Researcher: The binder covers a patch of loops, helices and strands on a short chain dehydrogenase from Euzebya, mixing hydrophobic side chains, exposed backbone and charged groups.

The target sequence is MTDAVLAGAHVLVVGGTGKIGGAIAGHAVSAGARVTITSRSAEGAAQAAANYDGDVTGIGFDVTDHETVDALLAAGPFDHAVITAADNSFKGLSDITAEELDAIIAVKLKGIMWTARHLRPRMDEKGSMLFISGMLSRRPAGAAPLAAINAAVETLAPALAQEWSPLRVNVVSPEAMGSTGAGSHAGGPGDVAALVTATLANRWINGTVLDIHGG

The starting design, a 66-residue minibinder, is SDEDAPFEAVVAAAEEEAEEDEVNRKIAEQFLEGVELYRERNGPLTEEEAAQRMSQFYMSVLLTDR

In silico complex, binder last:
Amino acid sequence: MTDAVLAGAHVLVVGGTGKIGGAIAGHAVSAGARVTITSRSAEGAAQAAANYDGDVTGIGFDVTDHETVDALLAAGPFDHAVITAADNSFKGLSDITAEELDAIIAVKLKGIMWTARHLRPRMDEKGSMLFISGMLSRRPAGAAPLAAINAAVETLAPALAQEWSPLRVNVVSPEAMGSTGAGSHAGGPGDVAALVTATLANRWINGTVLDIHGG
Amino acid sequence: SDEDAPFEAVVAAAEEEAEEDEVNRKIAEQFLEGVELYRERNGPLTEEEAAQRMSQFYMSVLLTDR
């Protein structure tokens, strides 16, 4: 992998103050990108941005609050956008409250859809959009509502790749961190970030879900 | 007891992450509530169930913005 695969690109990382989002921002900067990261707290985003060795800017944005969209759009245009979203509940369907279910839907399903739609007019058509889902979609573990939402995100990307051609739209779906699986390496945010930056840079990756795990 | 070893491991790992910051603490509290509810309905966790639940927990820790 060359050090400059994203040279000259403007990369947005929604949720870039999270551990996965932060690792993605760091890898993108190291690959030559100018990076914008977001947090629900504008101050928190600015503080996190200052910690990078490179061209990183932090802004406030909340996927559930349409009034925060103006700052996001003003930061554009973007060549690539990575959209992360929190997993807000792990309860099974029998135990999840209406409020908890509404929160997962608002953040991870509707939040990703609306954010992608808001960003589309600010995206270079030669660029890409990428969502982070999770292997929970196909490896159930007593958290059916979250599993269903991850599966929905994984379907959204190939659908948008068709609707918004030639903009590429992909998903990276990680297994849980710390597991070695069949290998000897315990996966971490850096492993996810490396796949994400490679996916943004590779123009022959489109409309797919890329699983990442140790086997 | 030996039947509860997988559950006890889940609790210990979540509590360790909870010490890092307030975001992790809130995630751990919600996570452990869900695990306890599951255990009450279905009996002691198997090792496979515990590993899968920890996978979900670590993903949430890694995805939640600071």

What kind of evidence do we have?

Modeller: Every structure and outcome here is computed, and none is measured. Each trial makes a swap in the current lead, the best design so far, and is compared with it.

Researcher: The binder's S60, in helix 3, hydrogen-bonds to the backbone of target D87 and rests against target F90. Briefly: S60A and binding?

Modeller: It is predicted to improve, so S60A enters the current lead. Alanine gives up the hydrogen bond and packs against target N88 and F90. A small nonpolar group probably suits this spot beside an aromatic ring, though nearby hydrogen bonds also rearrange and may contribute.

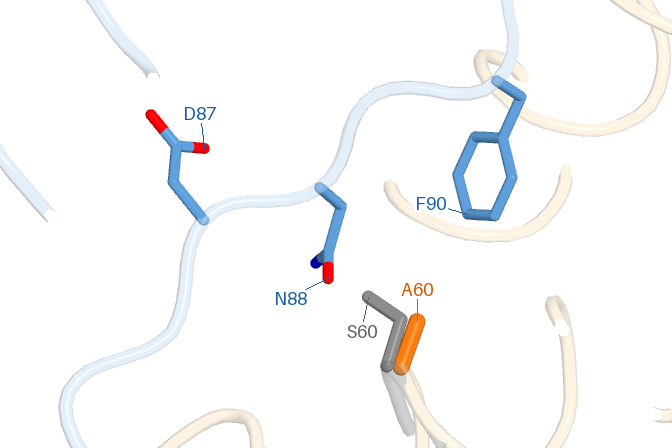
S60A near target D87, N88 and F90, with the old side chain gray, the new one orange and target residues blue. Each close-up shows one of several predicted models, with close polar atoms joined by dashes; the description keeps to bonds found in a majority of the models.

Researcher: Binder L63, at the end of helix 3, sits against target I20 and I132. Suppose L63F goes in. What happens to binding?

Modeller: Predicted binding decreases. Phenylalanine keeps both neighbours and adds target A86, so extra contact is no guarantee of a better fit. The rigid ring may be the wrong shape for this space.

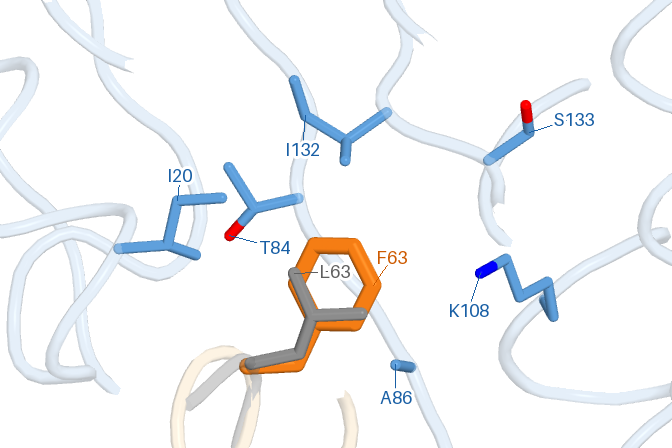
L63F among target I20, A86 and I132.

Researcher: In helix 2, binder L37 lies against target K91 and D95. Should L37A go into an affinity-maturation round?

Modeller: No, it is expected to undermine binding. Alanine still reaches D95 but no longer K91. Even charged residues have hydrocarbon stretches to pack against, and a lone methyl group may cover too little of them.

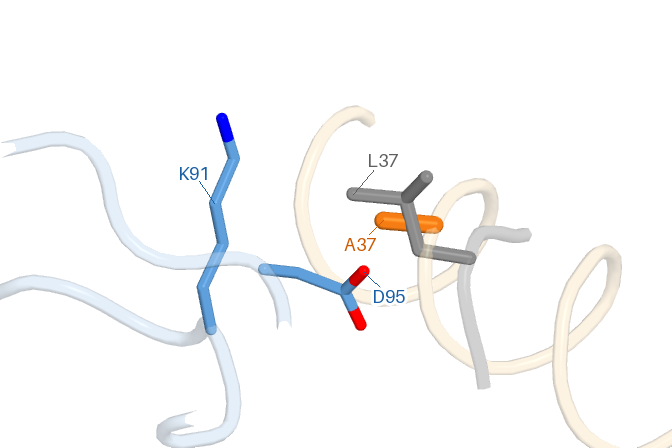
L37A beside target K91 and D95.

Researcher: Binder D65, in the tail, forms a salt bridge with target R40 and a hydrogen bond to its backbone. Does D65L compromise recognition?

Modeller: Yes, in the prediction it does. Leucine touches target G15 but can make neither polar interaction. That suggests this position prefers a carboxylate to a hydrophobic group.

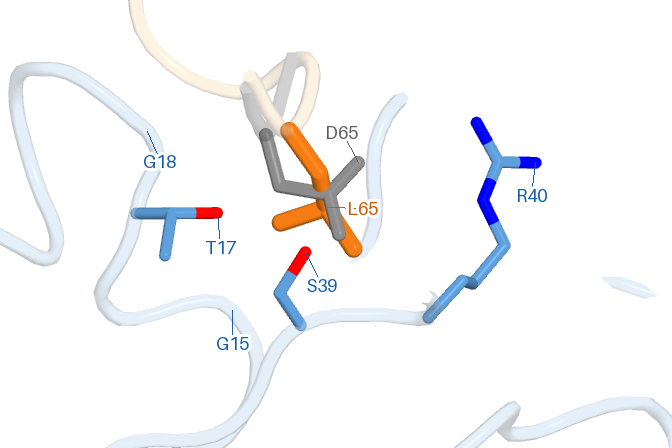
D65L near target G15, T17 and R40.

Researcher: Binder S55, in helix 3, touches target A176. Can the S55L variant out-bind the current lead?

Modeller: No, it is predicted to fall short. Leucine contacts target E175 as well as A176. Putting a greasy side chain beside an acidic one may be a poor trade, but the contacts give no firm explanation.

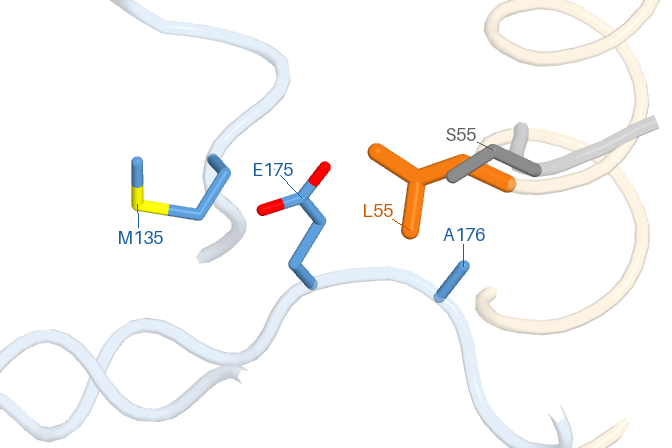
S55L beside target E175 and A176.

Researcher: Next door, binder Q56 leans on target F90 and hydrogen-bonds to the backbone of target S89. Would Q56Y loosen the grip?

Modeller: Yes, the modelled grip loosens. Tyrosine contacts target F90, L136, A141 and A143, and bonds to the backbone of A141 instead. That looks attractive, so the contacts do not explain the decline; perhaps the ring is awkward to accommodate.

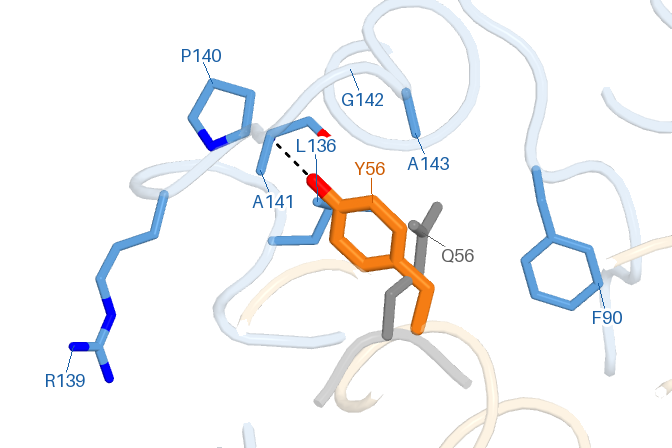
Q56Y among target F90, L136, A141 and A143.

Researcher: Binder M59, also in helix 3, nestles against target I20 and P174. Briefly: M59E and binding?

Modeller: The prediction is that it impairs binding. Glutamate leaves both partners and touches target G134. It likely pays to shed water from its charge while giving up methionine's hydrophobic fit.

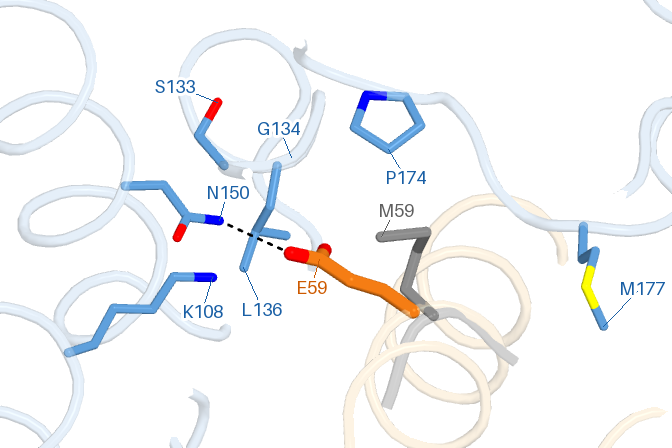
M59E near target G134 and P174.

Researcher: Back to binder L63 and its contacts with target I20 and I132. What happens with L63G?

Modeller: Predicted binding drops sharply, and the binder can no longer be placed with confidence, so there are no new contacts to trust. Glycine removes the side chain and tends to destabilize helices. Together with L63F, this suggests a space that needs filling and suits leucine's shape.

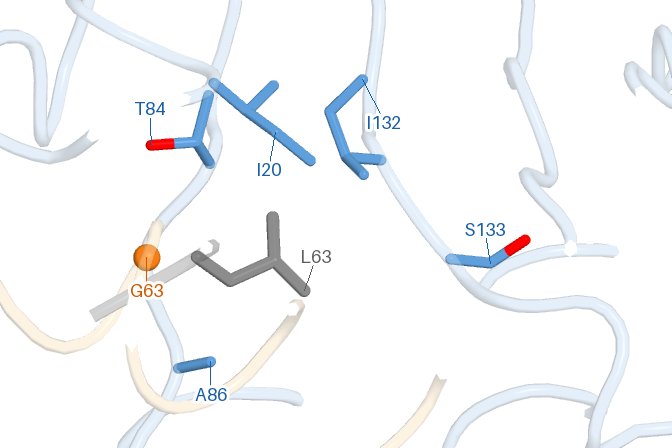
L63G near target I20, A86 and I132.

Researcher: Binder L37 still lies against target K91 and D95. Does L37V belong in a maturation round?

Modeller: It is optional: predicted binding is about the same, and the current lead keeps leucine. Valine, like alanine, touches D95 and loses K91, so losing K91 cannot alone explain the L37A result. Some nonpolar bulk may be enough here. Binder Q56 also loses its bond to target S89, as it does with L63F, L37A and S55L, making that bond a doubtful explanation for their declines.

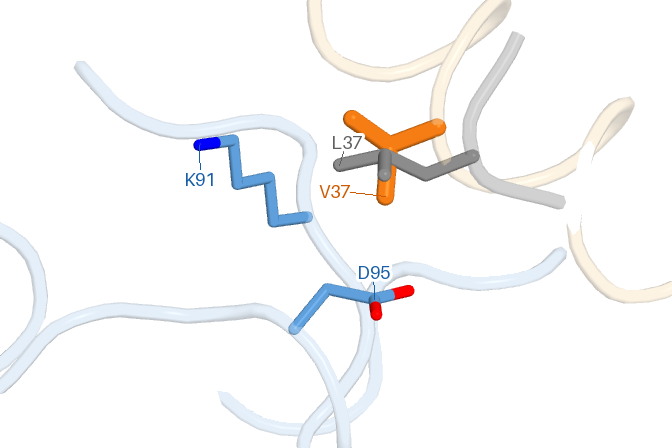
L37V beside target K91 and D95.

Researcher: Binder R53, in helix 3, hydrogen-bonds to the backbone of target F90 and A141, and lies along A141 and G142. Does R53E compromise recognition?

Modeller: Yes, computed recognition suffers. Glutamate retains only contact with A141. Arginine can donate hydrogen bonds to backbone carbonyls, whereas the shorter, negatively charged glutamate cannot, which probably accounts for the loss.

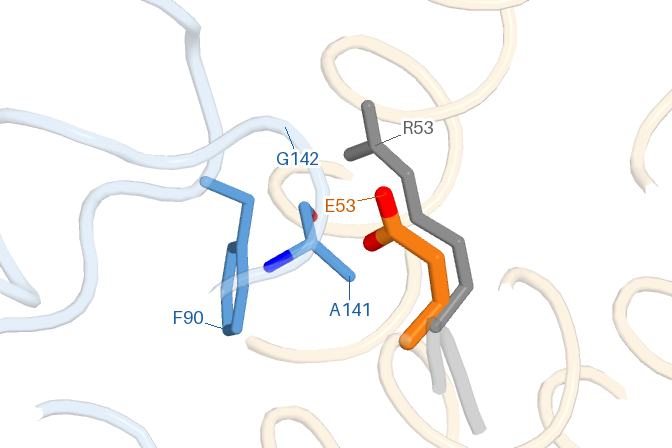
R53E near target F90, A141 and G142.

Researcher: Binder F57, in the same helix, only grazes target F90. Can F57Q out-bind the current lead?

Modeller: No, it is predicted to fall far short, with no reliable placement on the target. So light a contact does not explain that. The ring may support the binder's own fold or the side chains around F90, a job polar glutamine would do poorly.

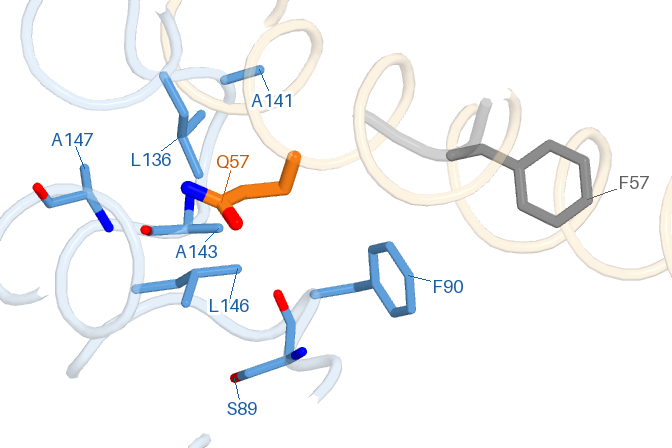
F57Q, laid onto the earlier design's pose, near target F90, L136 and A143.

Researcher: Binder Q30, in helix 2, rests on target F90. If the Q30L variant were made, would it lose grip?

Modeller: No, its grip is expected to tighten, and Q30L joins S60A in the current lead. Leucine also rests on F90, while binder L63 picks up contact with target D87. As at position 60, a nonpolar side chain seems a better neighbour for that ring.

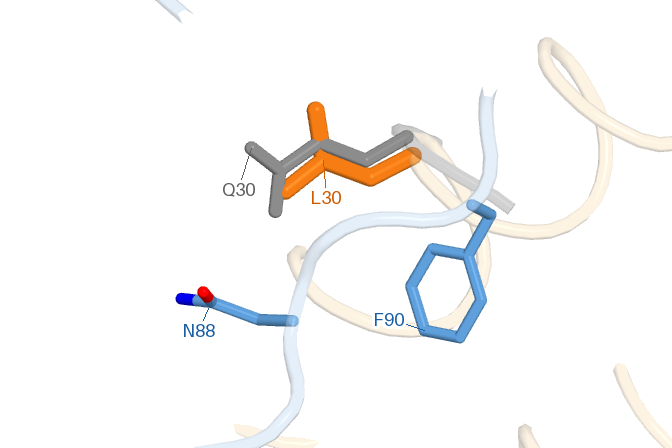
Q30L beside target N88 and F90.

Researcher: Binder M59 again, against target I20 and P174. Briefly: M59F and binding?

Modeller: Modelled binding is impaired. Phenylalanine keeps both contacts and adds target S133 and G134, while binder L63 exchanges target D87 for A85. Since both a charge and a ring fare worse, methionine's flexible, nonpolar chain is probably what fits.

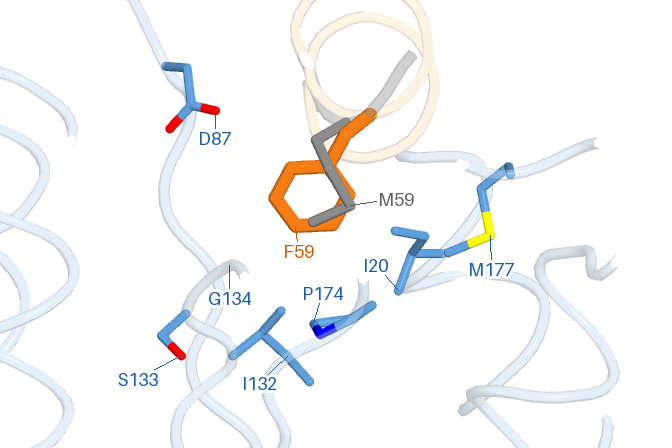
M59F among target I20, S133, G134 and P174.

Researcher: Binder L62, late in helix 3, makes backbone hydrogen bonds with target K19 and I20, and packs against those residues, M177 and P189. What does L62W do to binding?

Modeller: Predicted binding increases, and L62W is carried into the current lead. Tryptophan preserves the backbone bonds and the packing on I20 and P189, trading side-chain contact with K19 and M177 for target A176, G187 and G188. Glycines leave their backbone exposed, which plausibly gives the broad, flat ring a surface to lie on.

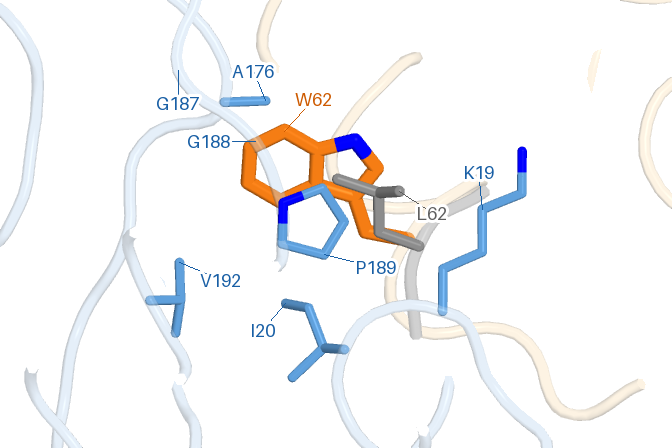
L62W among target I20, A176, G187, G188 and P189.

Researcher: In this current lead, binder D65 only brushes target G15, T17, G18, S39 and R40. Should D65S go into a maturation round?

Modeller: No, it is predicted to undermine binding severely. Serine brushes much the same area, with target T38 in place of R40. Elsewhere, binder E20 loses its salt bridge to target K19, and binder R66 its packing on target T17. Both replacements for D65 remove a negative charge, which may help position the tail, but its faint contacts here do not explain so large a drop.

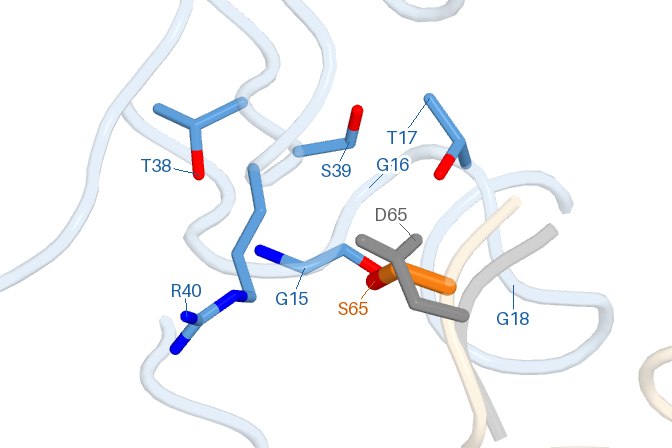
D65S near target G15, T17, S39 and R40.

Researcher: Which design comes out best overall?

Modeller: The one with S60A+Q30L+L62W. Its predicted binding is far better than the starting design's, and its interface is modelled with confidence.

Its sequence is SDEDAPFEAVVAAAEEEAEEDEVNRKIAELFLEGVELYRERNGPLTEEEAAQRMSQFYMAVWLTDR

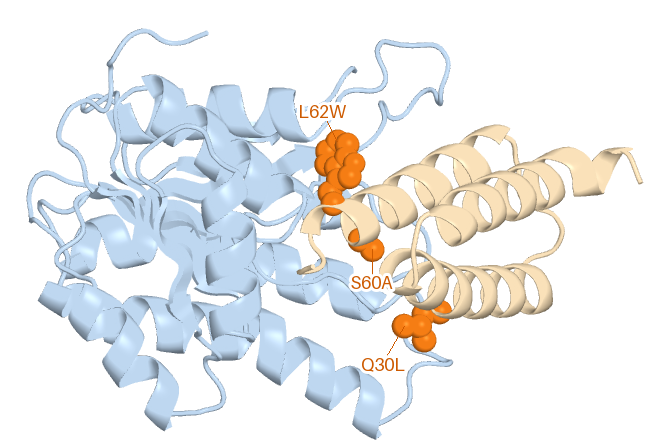
The whole final complex, with the target pale blue, the binder pale orange and the side chains that differ from the start as orange spheres.

Researcher: So what does this target want from a binder?

Modeller: The predictions favor nonpolar company for target F90: leucine at binder position 30 and alanine at 60, alongside the binder's I27 and F31. Binder F57 is best retained despite its light contact. Around target I20, they favor a matched shape at each binder position: flexible methionine at 59, leucine at 63, and tryptophan at 62, reaching target G187 to P189.

Among the binder's polar residues, they favor R53 for bonding to the target's backbone, D65 near target R40, and keeping S55 and Q56. Binder position 37 accepts leucine or valine. Salt bridges from binder E20, E33 and R41 to target K19, K91 and D95, respectively, complete the modelled interface, though no swap tests those binder positions.

The predictions argue against the aromatic rings tried at 56, 59 and 63, leucine at 55, glutamate at 53 or 59, cutting 37 to alanine, and above all glycine at 63, glutamine at 57 or serine at 65.